# Nanobody design against a Treponema helix-turn-helix regulator

The target is a helix-turn-helix transcriptional regulator from Treponema, possibly just one domain of it. The site is a mostly helical surface mixing polar, hydrophobic and charged side chains, and the binder is a 116-residue nanobody. All structures and binding outcomes here are computed, and none has been measured.

Target sequence: MQVDYTKLWSRYKEMGHKNKTDLIEMAGISTNILAKLTKGEFISMDSIQRICKALNCDVGDICVINNVEG

Starting nanobody: EVKLVESGGGLVQPGGSLRLSCAASGSLSSLVIVGWYRQTPGKQRDLVADIIGEDDTDYGDSVKGRFTISRDNTKNTVYLQMNSLKPEDTAVYYCYGYDEDGNKYWGQGTQVTVSS

Structure prediction before any mutation:
Amino acid sequence: MQVDYTKLWSRYKEMGHKNKTDLIEMAGISTNILAKLTKGEFISMDSIQRICKALNCDVGDICVINNVEG
Amino acid sequence: EVKLVESGGGLVQPGGSLRLSCAASGSLSSLVIVGWYRQTPGKQRDLVADIIGEDDTDYGDSVKGRFTISRDNTKNTVYLQMNSLKPEDTAVYYCYGYDEDGNKYWGQGTQVTVSS
Repeated sequence: MQVDYTKLWSRYKEMGHKNKTDLIEMAGISTNILAKLTKGEFISMDSIQRICKALNCDVGDICVINNVEG
Repeated sequence: EVKLVESGGGLVQPGGSLRLSCAASGSLSSLVIVGWYRQTPGKQRDLVADIIGEDDTDYGDSVKGRFTISRDNTKNTVYLQMNSLKPEDTAVYYCYGYDEDGNKYWGQGTQVTVSS
């Protein structure tokens, strides 16, 4: 898992949303971007901007990057 | 193009079980999201369960712990195992899917009635 999107889903649920698929229309993201979110994969900064706008937050509010040195 | 056809609905007593099937006429693997909604008369469709990608499952609060969604891409079928059924689960159950291009597909629905 490259990115931890737990913060995104916690905020999404706190806002009263139950169905993850509704994020597609709310943020204007594709089904493939939604699938990447569930897998913890990288997405474009454009997609990050769309999600943050929909959830009224900033990038640090939706994800944690796994930057383990190795 | 994908067509979805539900089956397995019917009349069952409270506490009983049913397994719904949703057969896809195209390749089920082309759908990024598959799932089930239900609708009671005079109400909007409610999420029952869905699968995003391969294995990210979500359930509606009222069915969590009682229902299990699964998909079998080799059989082109989505399943909904419904256990511990209650009268409140009585509804028309709709299979749905979402492809990577954003096209959404709905089945015709199958009636589930939970009554003694």

Numbering is sequential along each chain and follows no antibody scheme. The site runs from target Asn19, in a loop, through helical residues from Lys20 to Lys39. At the start, the binder's framework meets target Asn19, CDR1 touches Thr21 and Thr31, CDR2 covers Lys20, Thr21, Leu34 and Thr38, and CDR3 lies against Ile24 and Thr31.

Each design mutates the running best, initially the starting nanobody, and is compared with it.

## 1. p.Asp56Glu/p.Asp99Tyr

The p.Asp56Glu/p.Asp99Tyr variant's predicted affinity sinks below that of the running best. Before mutation, CDR2 Asp56 forms a salt bridge with target Lys20 and rests against Thr38, while CDR3 Asp99 has a backbone hydrogen bond to target Thr31. The variant cannot be placed reliably, so its contacts offer no explanation. The starting nanobody stays.

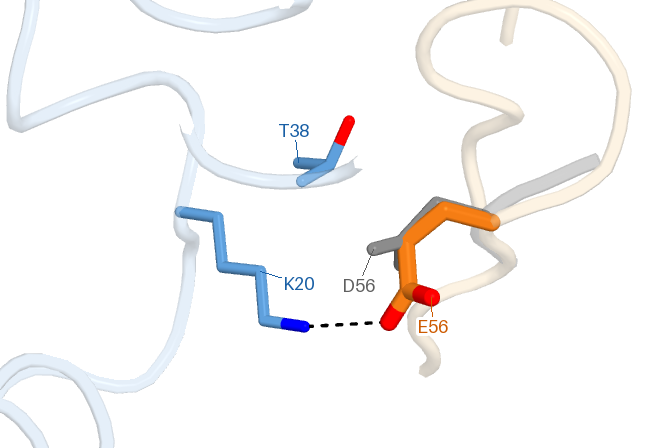
Close-up of p.Asp56Glu with target Lys20 and Thr38, showing the old side chain in gray, the new in orange and target residues in blue. The close-ups each come from a single predicted structure, whose polar contacts are dashed; the description keeps to bonds found in a majority of the models.

## 2. p.Asp50Gln/p.Tyr98Met

For p.Asp50Gln/p.Tyr98Met, predicted binding improves greatly. In CDR2, Asp50 only grazes target Asn19 and Thr21, whereas Gln50 hydrogen-bonds to both, plausibly because its longer, neutral side chain can reach them and both donate and accept. CDR3 Met98 keeps the tyrosine's contacts with target Ile24 and Thr31. Binder Glu54 gains a salt bridge to target Lys39, and binder Asp61 loses one to Lys18. The pair becomes the running best, though the credit cannot be divided.

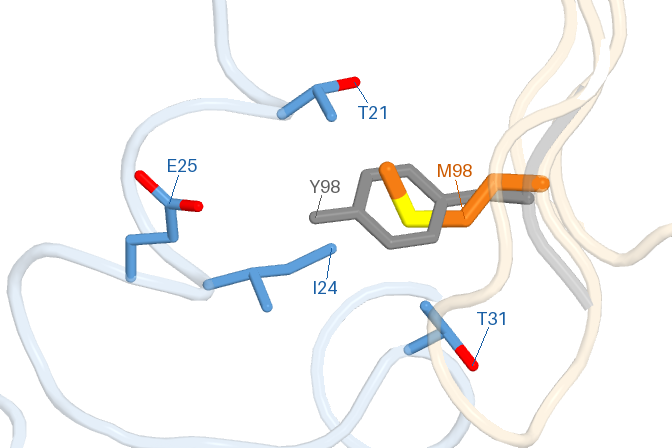
Close-up of p.Tyr98Met with target Thr21, Ile24, Glu25 and Thr31.

## 3. p.Val32Ile/p.Tyr96Phe

Carrying p.Val32Ile/p.Tyr96Phe, the binder is expected to form a stronger interaction than the running best. CDR1 Ile32 sits against target Thr31 as valine did, and its extra carbon may fill the space better. In CDR3, Tyr96 only brushes target Thr21, and Phe96 has no consistent target contact. These small differences do not clearly explain the gain. Both mutations are carried forward.

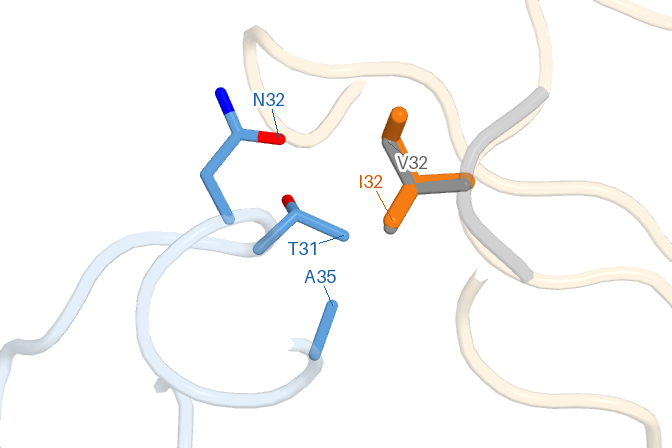
Close-up of p.Val32Ile with target Thr31, Asn32 and Ala35.

## 4. p.Ile32Pro/p.Ile52Trp

With p.Ile32Pro/p.Ile52Trp, the model gives a much looser binder than the running best. Binder Ile32 had touched target Thr31, and CDR2 Ile52 had nestled among target Lys20, Leu34, Ala35 and Thr38. No dependable pose emerges. Tryptophan may be too large for that patch, or proline may distort CDR1. Neither is kept.

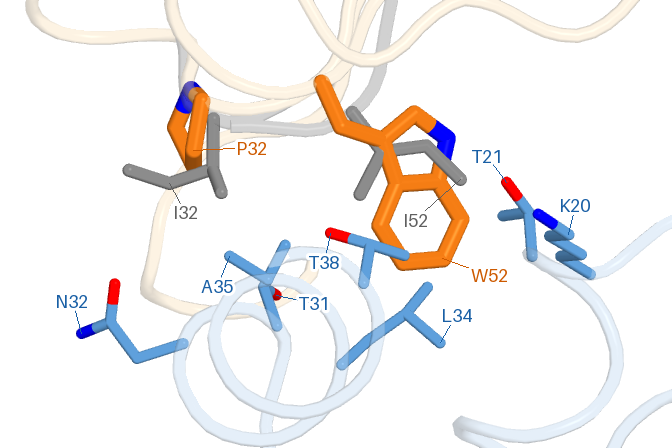
Close-up of p.Ile32Pro/p.Ile52Trp overlaid on the earlier pose, with target residues including Lys20, Thr31, Leu34 and Thr38.

## 5. p.Ile32Tyr/p.Asp56Glu

The computed affinity of p.Ile32Tyr/p.Asp56Glu falls far below that of the running best. Binder Tyr32 still contacts target Thr31. Glu56 lies against target Thr38 and Lys39 and lacks the aspartate's salt bridge to Lys20. Keeping a charge thus need not keep its partner, although the bulkier ring at 32 could equally be responsible. The pair is dropped.

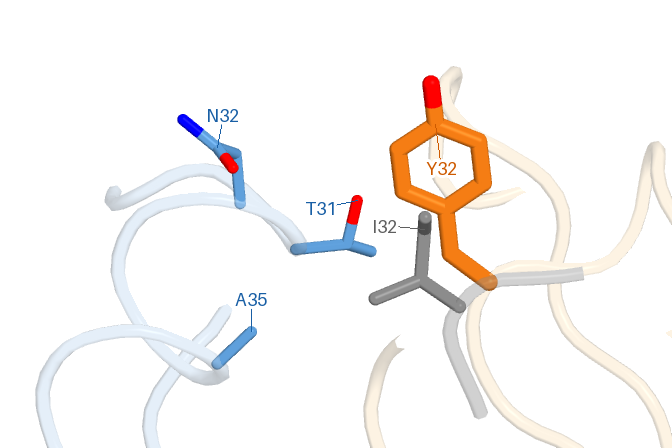
Close-up of p.Ile32Tyr with target Thr31, Asn32 and Ala35.

## 6. p.Asp56Ser/p.Asp58Asn

For p.Asp56Ser/p.Asp58Asn, modelled binding deteriorates sharply. Both mutations remove a CDR2 acid near target Lys20: Asp56 had formed the salt bridge, and Asp58 had been in marginal contact. The variant has no trustworthy pose. Leaving this lysine without either nearby negative charge may be costly, and the running best stands.

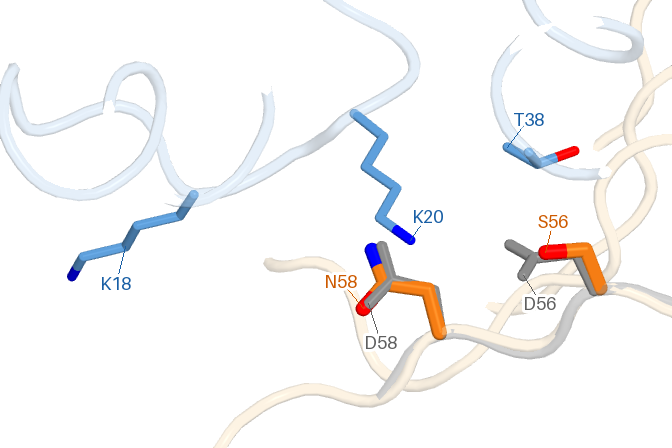
Close-up of p.Asp56Ser/p.Asp58Asn overlaid on the earlier pose, with target Lys18, Lys20 and Thr38.

## 7. p.Glu54Gly/p.Asp99Thr

Carrying p.Glu54Gly/p.Asp99Thr, the binder has a weaker predicted interaction than the running best. In this comparison CDR2 Glu54 only skims target Lys39, as does its glycine replacement. Binder Thr99 retains the backbone hydrogen bond to target Thr31. The contacts do not account for the decline, though lost negative charge or a floppier CDR2 might. Neither mutation is retained.

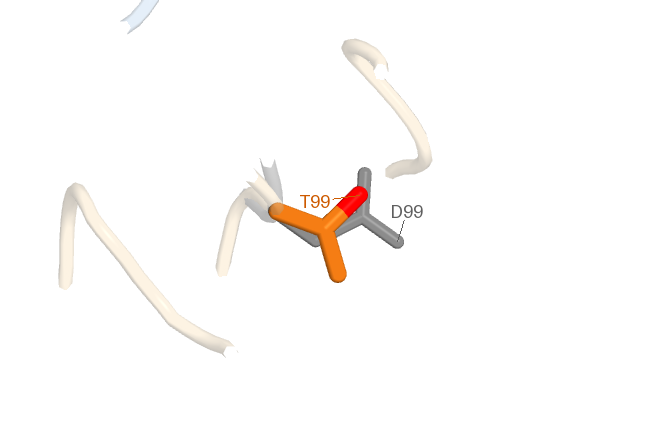
Close-up of p.Asp99Thr, with no target residue near enough to be drawn.

## 8. p.Asp99Tyr/p.Lys104His

The p.Asp99Tyr/p.Lys104His variant is predicted to be a far looser binder than the running best. Binder Tyr99 preserves the backbone bond to target Thr31. CDR3 Lys104, however, had a salt bridge to target Glu25, and the shorter, mostly neutral histidine makes no lasting contact. That loss is a plausible cause, though the tyrosine may contribute. The design is set aside.

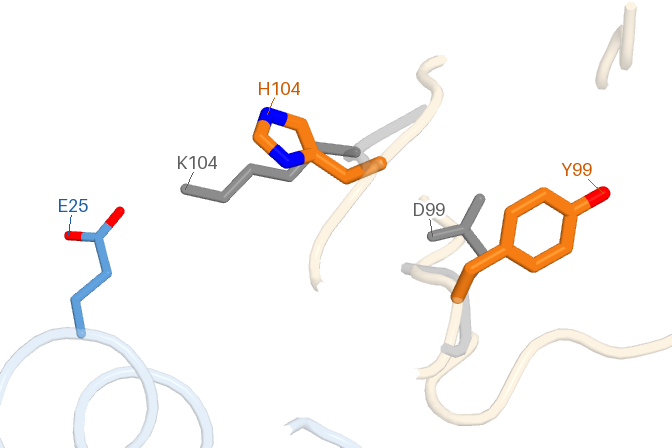
Close-up of p.Asp99Tyr/p.Lys104His with target Glu25.

## 9. p.Ile52Arg/p.Asp56Met

The expected affinity of p.Ile52Arg/p.Asp56Met drops well below that of the running best, and its position on the target is uncertain. Arginine replaces the isoleucine that sat among target Lys20, Leu34, Ala35 and Thr38, while methionine removes the acid paired with Lys20. Adding positive charge beside a lysine and a hydrophobic patch is probably unfavorable. Both are discarded.

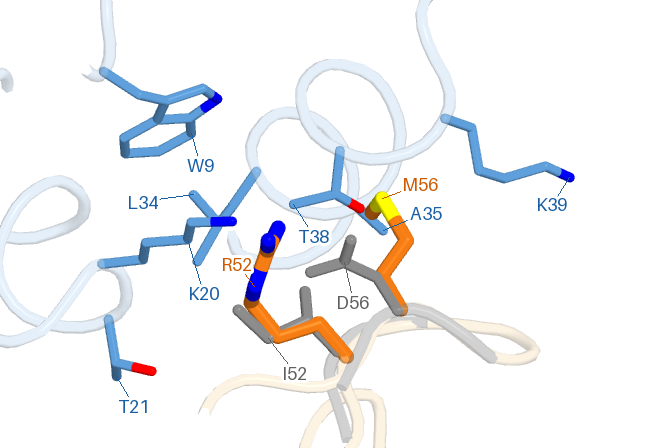
Close-up of p.Ile52Arg/p.Asp56Met overlaid on the earlier pose, with target residues including Lys20, Leu34, Ala35 and Thr38.

## 10. p.Ile33Leu/p.Asp99Glu

For p.Ile33Leu/p.Asp99Glu, computed binding weakens greatly. CDR1 Ile33 touches target Thr21 and Thr31, but leucine reaches only Thr21. Binder Glu99 keeps both the charge and the backbone bond to target Thr31. Leucine matches isoleucine in size but branches farther from the backbone, so shape may matter at 33, though that mutation is not tested alone. Neither goes forward.

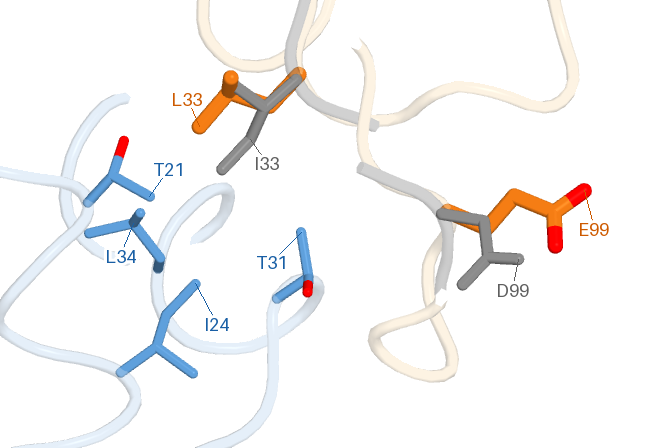
Close-up of p.Ile33Leu/p.Asp99Glu with target Thr21, Ile24, Thr31 and Leu34.

## 11. p.Asp56Gly/p.Asp58Met

Carrying p.Asp56Gly/p.Asp58Met, the binder is modelled as interacting much more weakly than the running best. As in design 6, both acids near target Lys20 are gone and no reliable pose is found. Glycine also leaves no side chain to meet target Thr38. The repeat suggests that some negative charge is useful here. The running best is unchanged.

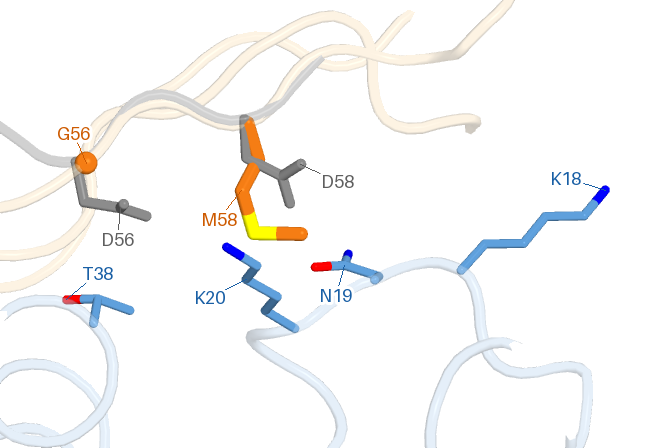
Close-up of p.Asp56Gly/p.Asp58Met overlaid on the earlier pose, with target Lys18, Asn19, Lys20 and Thr38.

## 12. p.Ile32Asp/p.Gln50Asp

With p.Ile32Asp/p.Gln50Asp, the prediction is a much looser binder than the running best. Binder Asp32 stays against target Thr31 and adds a hydrogen bond to it. Asp50 bonds to target Thr21 but no longer to Asn19. Binder Asp56 gains a hydrogen bond to target Thr38, while Asp99 loses its backbone bond to Thr31. The new bonds may not repay the cost of shielding charged groups from water. The pair is rejected.

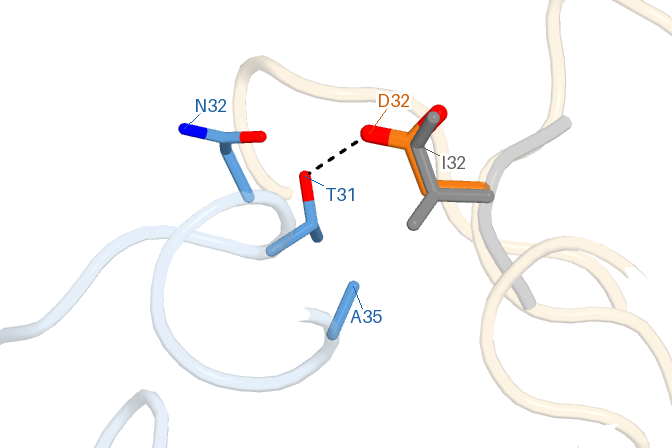
Close-up of p.Ile32Asp with target Thr31, Asn32 and Ala35.

## 13. p.Gly53Arg/p.Glu100Tyr

The p.Gly53Arg/p.Glu100Tyr variant's predicted affinity sinks far below that of the running best. CDR2 Gly53 hardly meets target Ala35. Arginine lies against Ala35 and Lys39 and forms a salt bridge with Glu41, but brings its positive charge close to Lys39. CDR3 Tyr100 keeps the backbone bond to target Thr31 and trades a hydrogen bond with target Asn32 for simple contact.

Binder Asp55 and Asp56 gain salt bridges to target Lys39, and Asp56 bonds to Thr38. Meanwhile, binder Ile52 loses target Lys20 and Leu34, and Asp99 loses its bond to Thr31. The added contacts seem to come at the expense of the central fit, and neither mutation is kept.

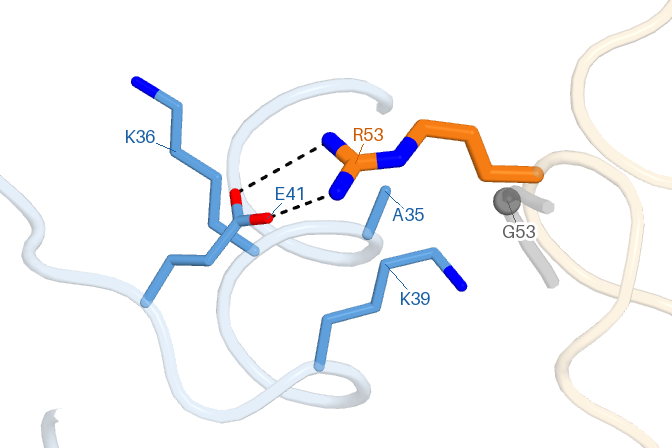
Close-up of p.Gly53Arg with target Ala35, Lys36, Lys39 and Glu41.

## 14. p.Ile33Val/p.Gln50Asp

For p.Ile33Val/p.Gln50Asp, modelled binding deteriorates severely. The smaller Val33 keeps target Thr21 but loses Thr31. Binder Asp50 gives up the glutamine's hydrogen bonds and merely grazes Thr21. Framework Tyr37 also loses its bond to target Asn19, although binder Asp58 gains a salt bridge to Lys20. Disruption around target Asn19 and Thr21 is a likely contributor. The running best stays.

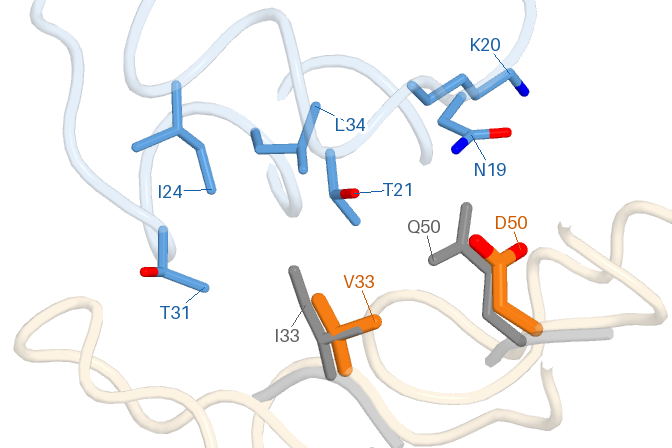
Close-up of p.Ile33Val/p.Gln50Asp with target residues including Asn19, Thr21 and Thr31.

## 15. p.Glu54Asp/p.Gly102Trp

Carrying p.Glu54Asp/p.Gly102Trp, the binder has a far weaker computed interaction than the running best. Binder Asp54 turns a marginal contact with target Lys39 into a salt bridge. CDR3 Gly102 only brushes target Thr31, whereas tryptophan lies against Ile24, Gly28 and Ile29 and hydrogen-bonds to the Ile29 backbone. These gains do not explain the result, though replacing glycine may strain the loop. Both mutations are dropped.

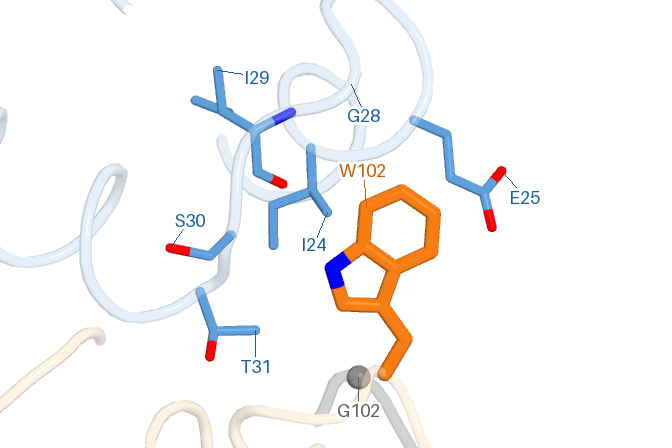
Close-up of p.Gly102Trp with target residues including Ile24, Gly28, Ile29 and Thr31.

## 16. p.Asp56Ser/p.Asp101Phe

The p.Asp56Ser/p.Asp101Phe variant is predicted to be a tighter binder than the running best. Binder Ser56 gives up the salt bridge to target Lys20 and hydrogen-bonds to Thr38. In CDR3, Asp101 has no stable target contact, and phenylalanine only lightly touches target Thr31. Ser56 also appears in design 6, but here binder Asp58 remains, perhaps supplying enough charge near Lys20. The pair becomes the running best, with neither mutation's share established.

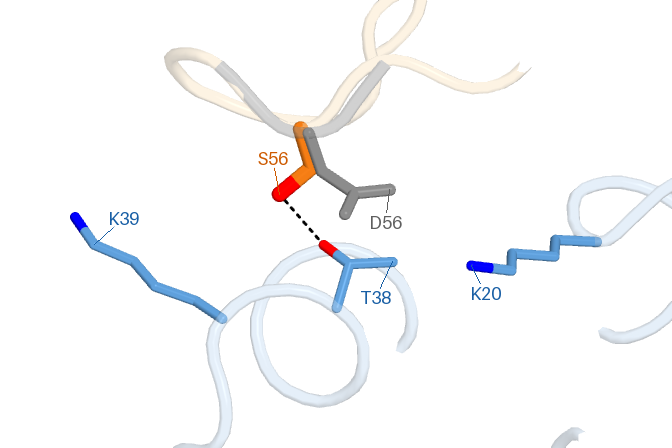
Close-up of p.Asp56Ser with target Lys20, Thr38 and Lys39.

## 17. p.Ile33Asn/p.Ser56Gly

The expected affinity of p.Ile33Asn/p.Ser56Gly falls far below that of the running best, and the variant finds no convincing pose. Asparagine puts a polar group where binder Ile33 met target Thr21, and glycine removes the hydroxyl that bonded to target Thr38. Either could undermine the fit, and neither is retained.

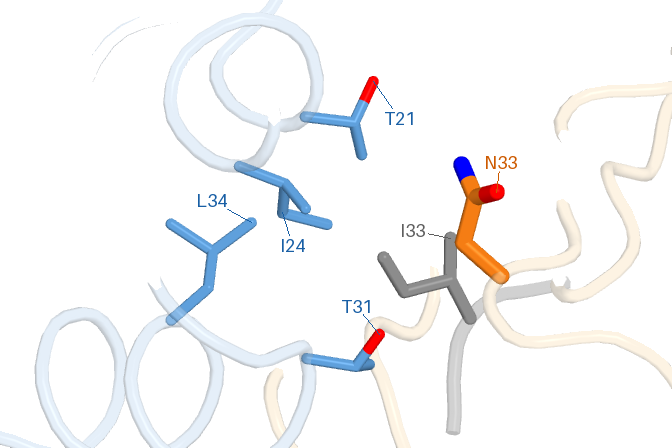
Close-up of p.Ile33Asn with target Thr21, Ile24, Thr31 and Leu34.

## 18. p.Ile33Val/p.Asp99Ala

For p.Ile33Val/p.Asp99Ala, predicted binding deteriorates. Binder Val33 still touches target Thr21 and Ala99 keeps the backbone bond to target Thr31, but binder Gln50 loses its hydrogen bond to Thr21. A smaller residue at 33 may loosen that neighborhood, or Asp99 may help shape CDR3. The running best stands.

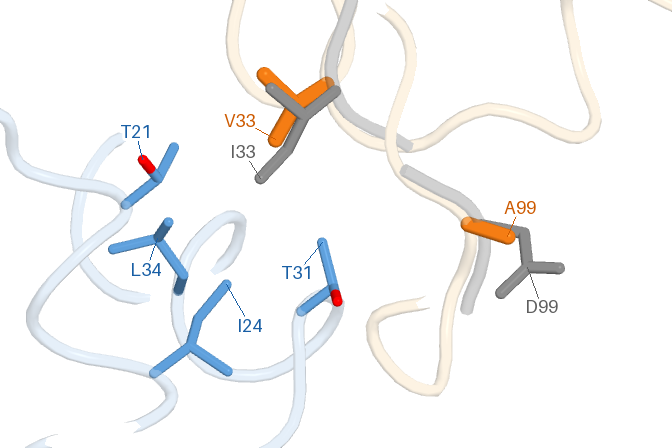
Close-up of p.Ile33Val/p.Asp99Ala with target Thr21, Ile24, Thr31 and Leu34.

## The final design

Design 16 is the overall best, with a confidently modelled interface and predicted binding far better than the start. It carries p.Val32Ile/p.Asp50Gln/p.Asp56Ser/p.Tyr96Phe/p.Tyr98Met/p.Asp101Phe.

Final sequence: EVKLVESGGGLVQPGGSLRLSCAASGSLSSLIIVGWYRQTPGKQRDLVAQIIGEDSTDYGDSVKGRFTISRDNTKNTVYLQMNSLKPEDTAVYYCFGMDEFGNKYWGQGTQVTVSS

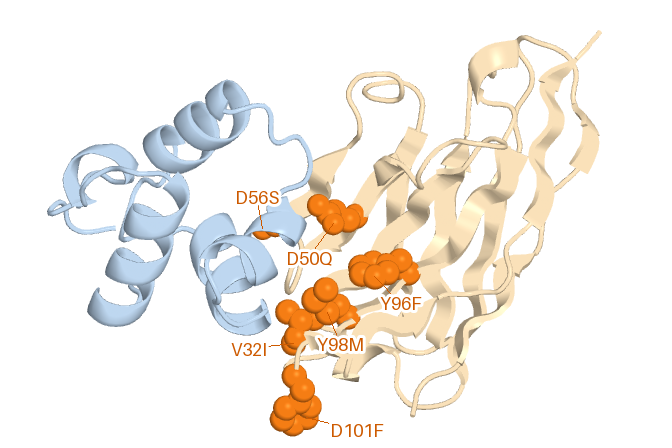
The whole final complex, with the target in pale blue, the binder in pale orange and side chains that differ from the start as orange spheres.

## What this target wants

Mutations come in pairs, so preferences at single positions are inferences. The predictions favor medium-sized hydrophobic side chains at the center: binder Ile32 against target Thr31, Ile33 against Thr21, Met98 against Ile24 and Thr31, and Ile52 among Lys20, Leu34, Ala35 and Thr38.

Around these, they favor neutral hydrogen bonding, with binder Gln50 reaching target Asn19 and Thr21, Tyr37 bonding to Asn19 beside Leu47, and Ser56 bonding to Thr38. Binder Glu54 and Lys104 complement target Lys39 and Glu25. Binder Asp99 and Glu100 hold target Thr31 through backbone bonds, yet every design replacing either fares worse.

The predictions disfavor bulky or charged residues at binder positions 32 and 52, proline at 32, replacing Ile33, returning to aspartate at 50, and removing the acids at 56 and 58 together. Large residues in place of Gly53 or Gly102 also accompany large predicted losses, even when they add contacts.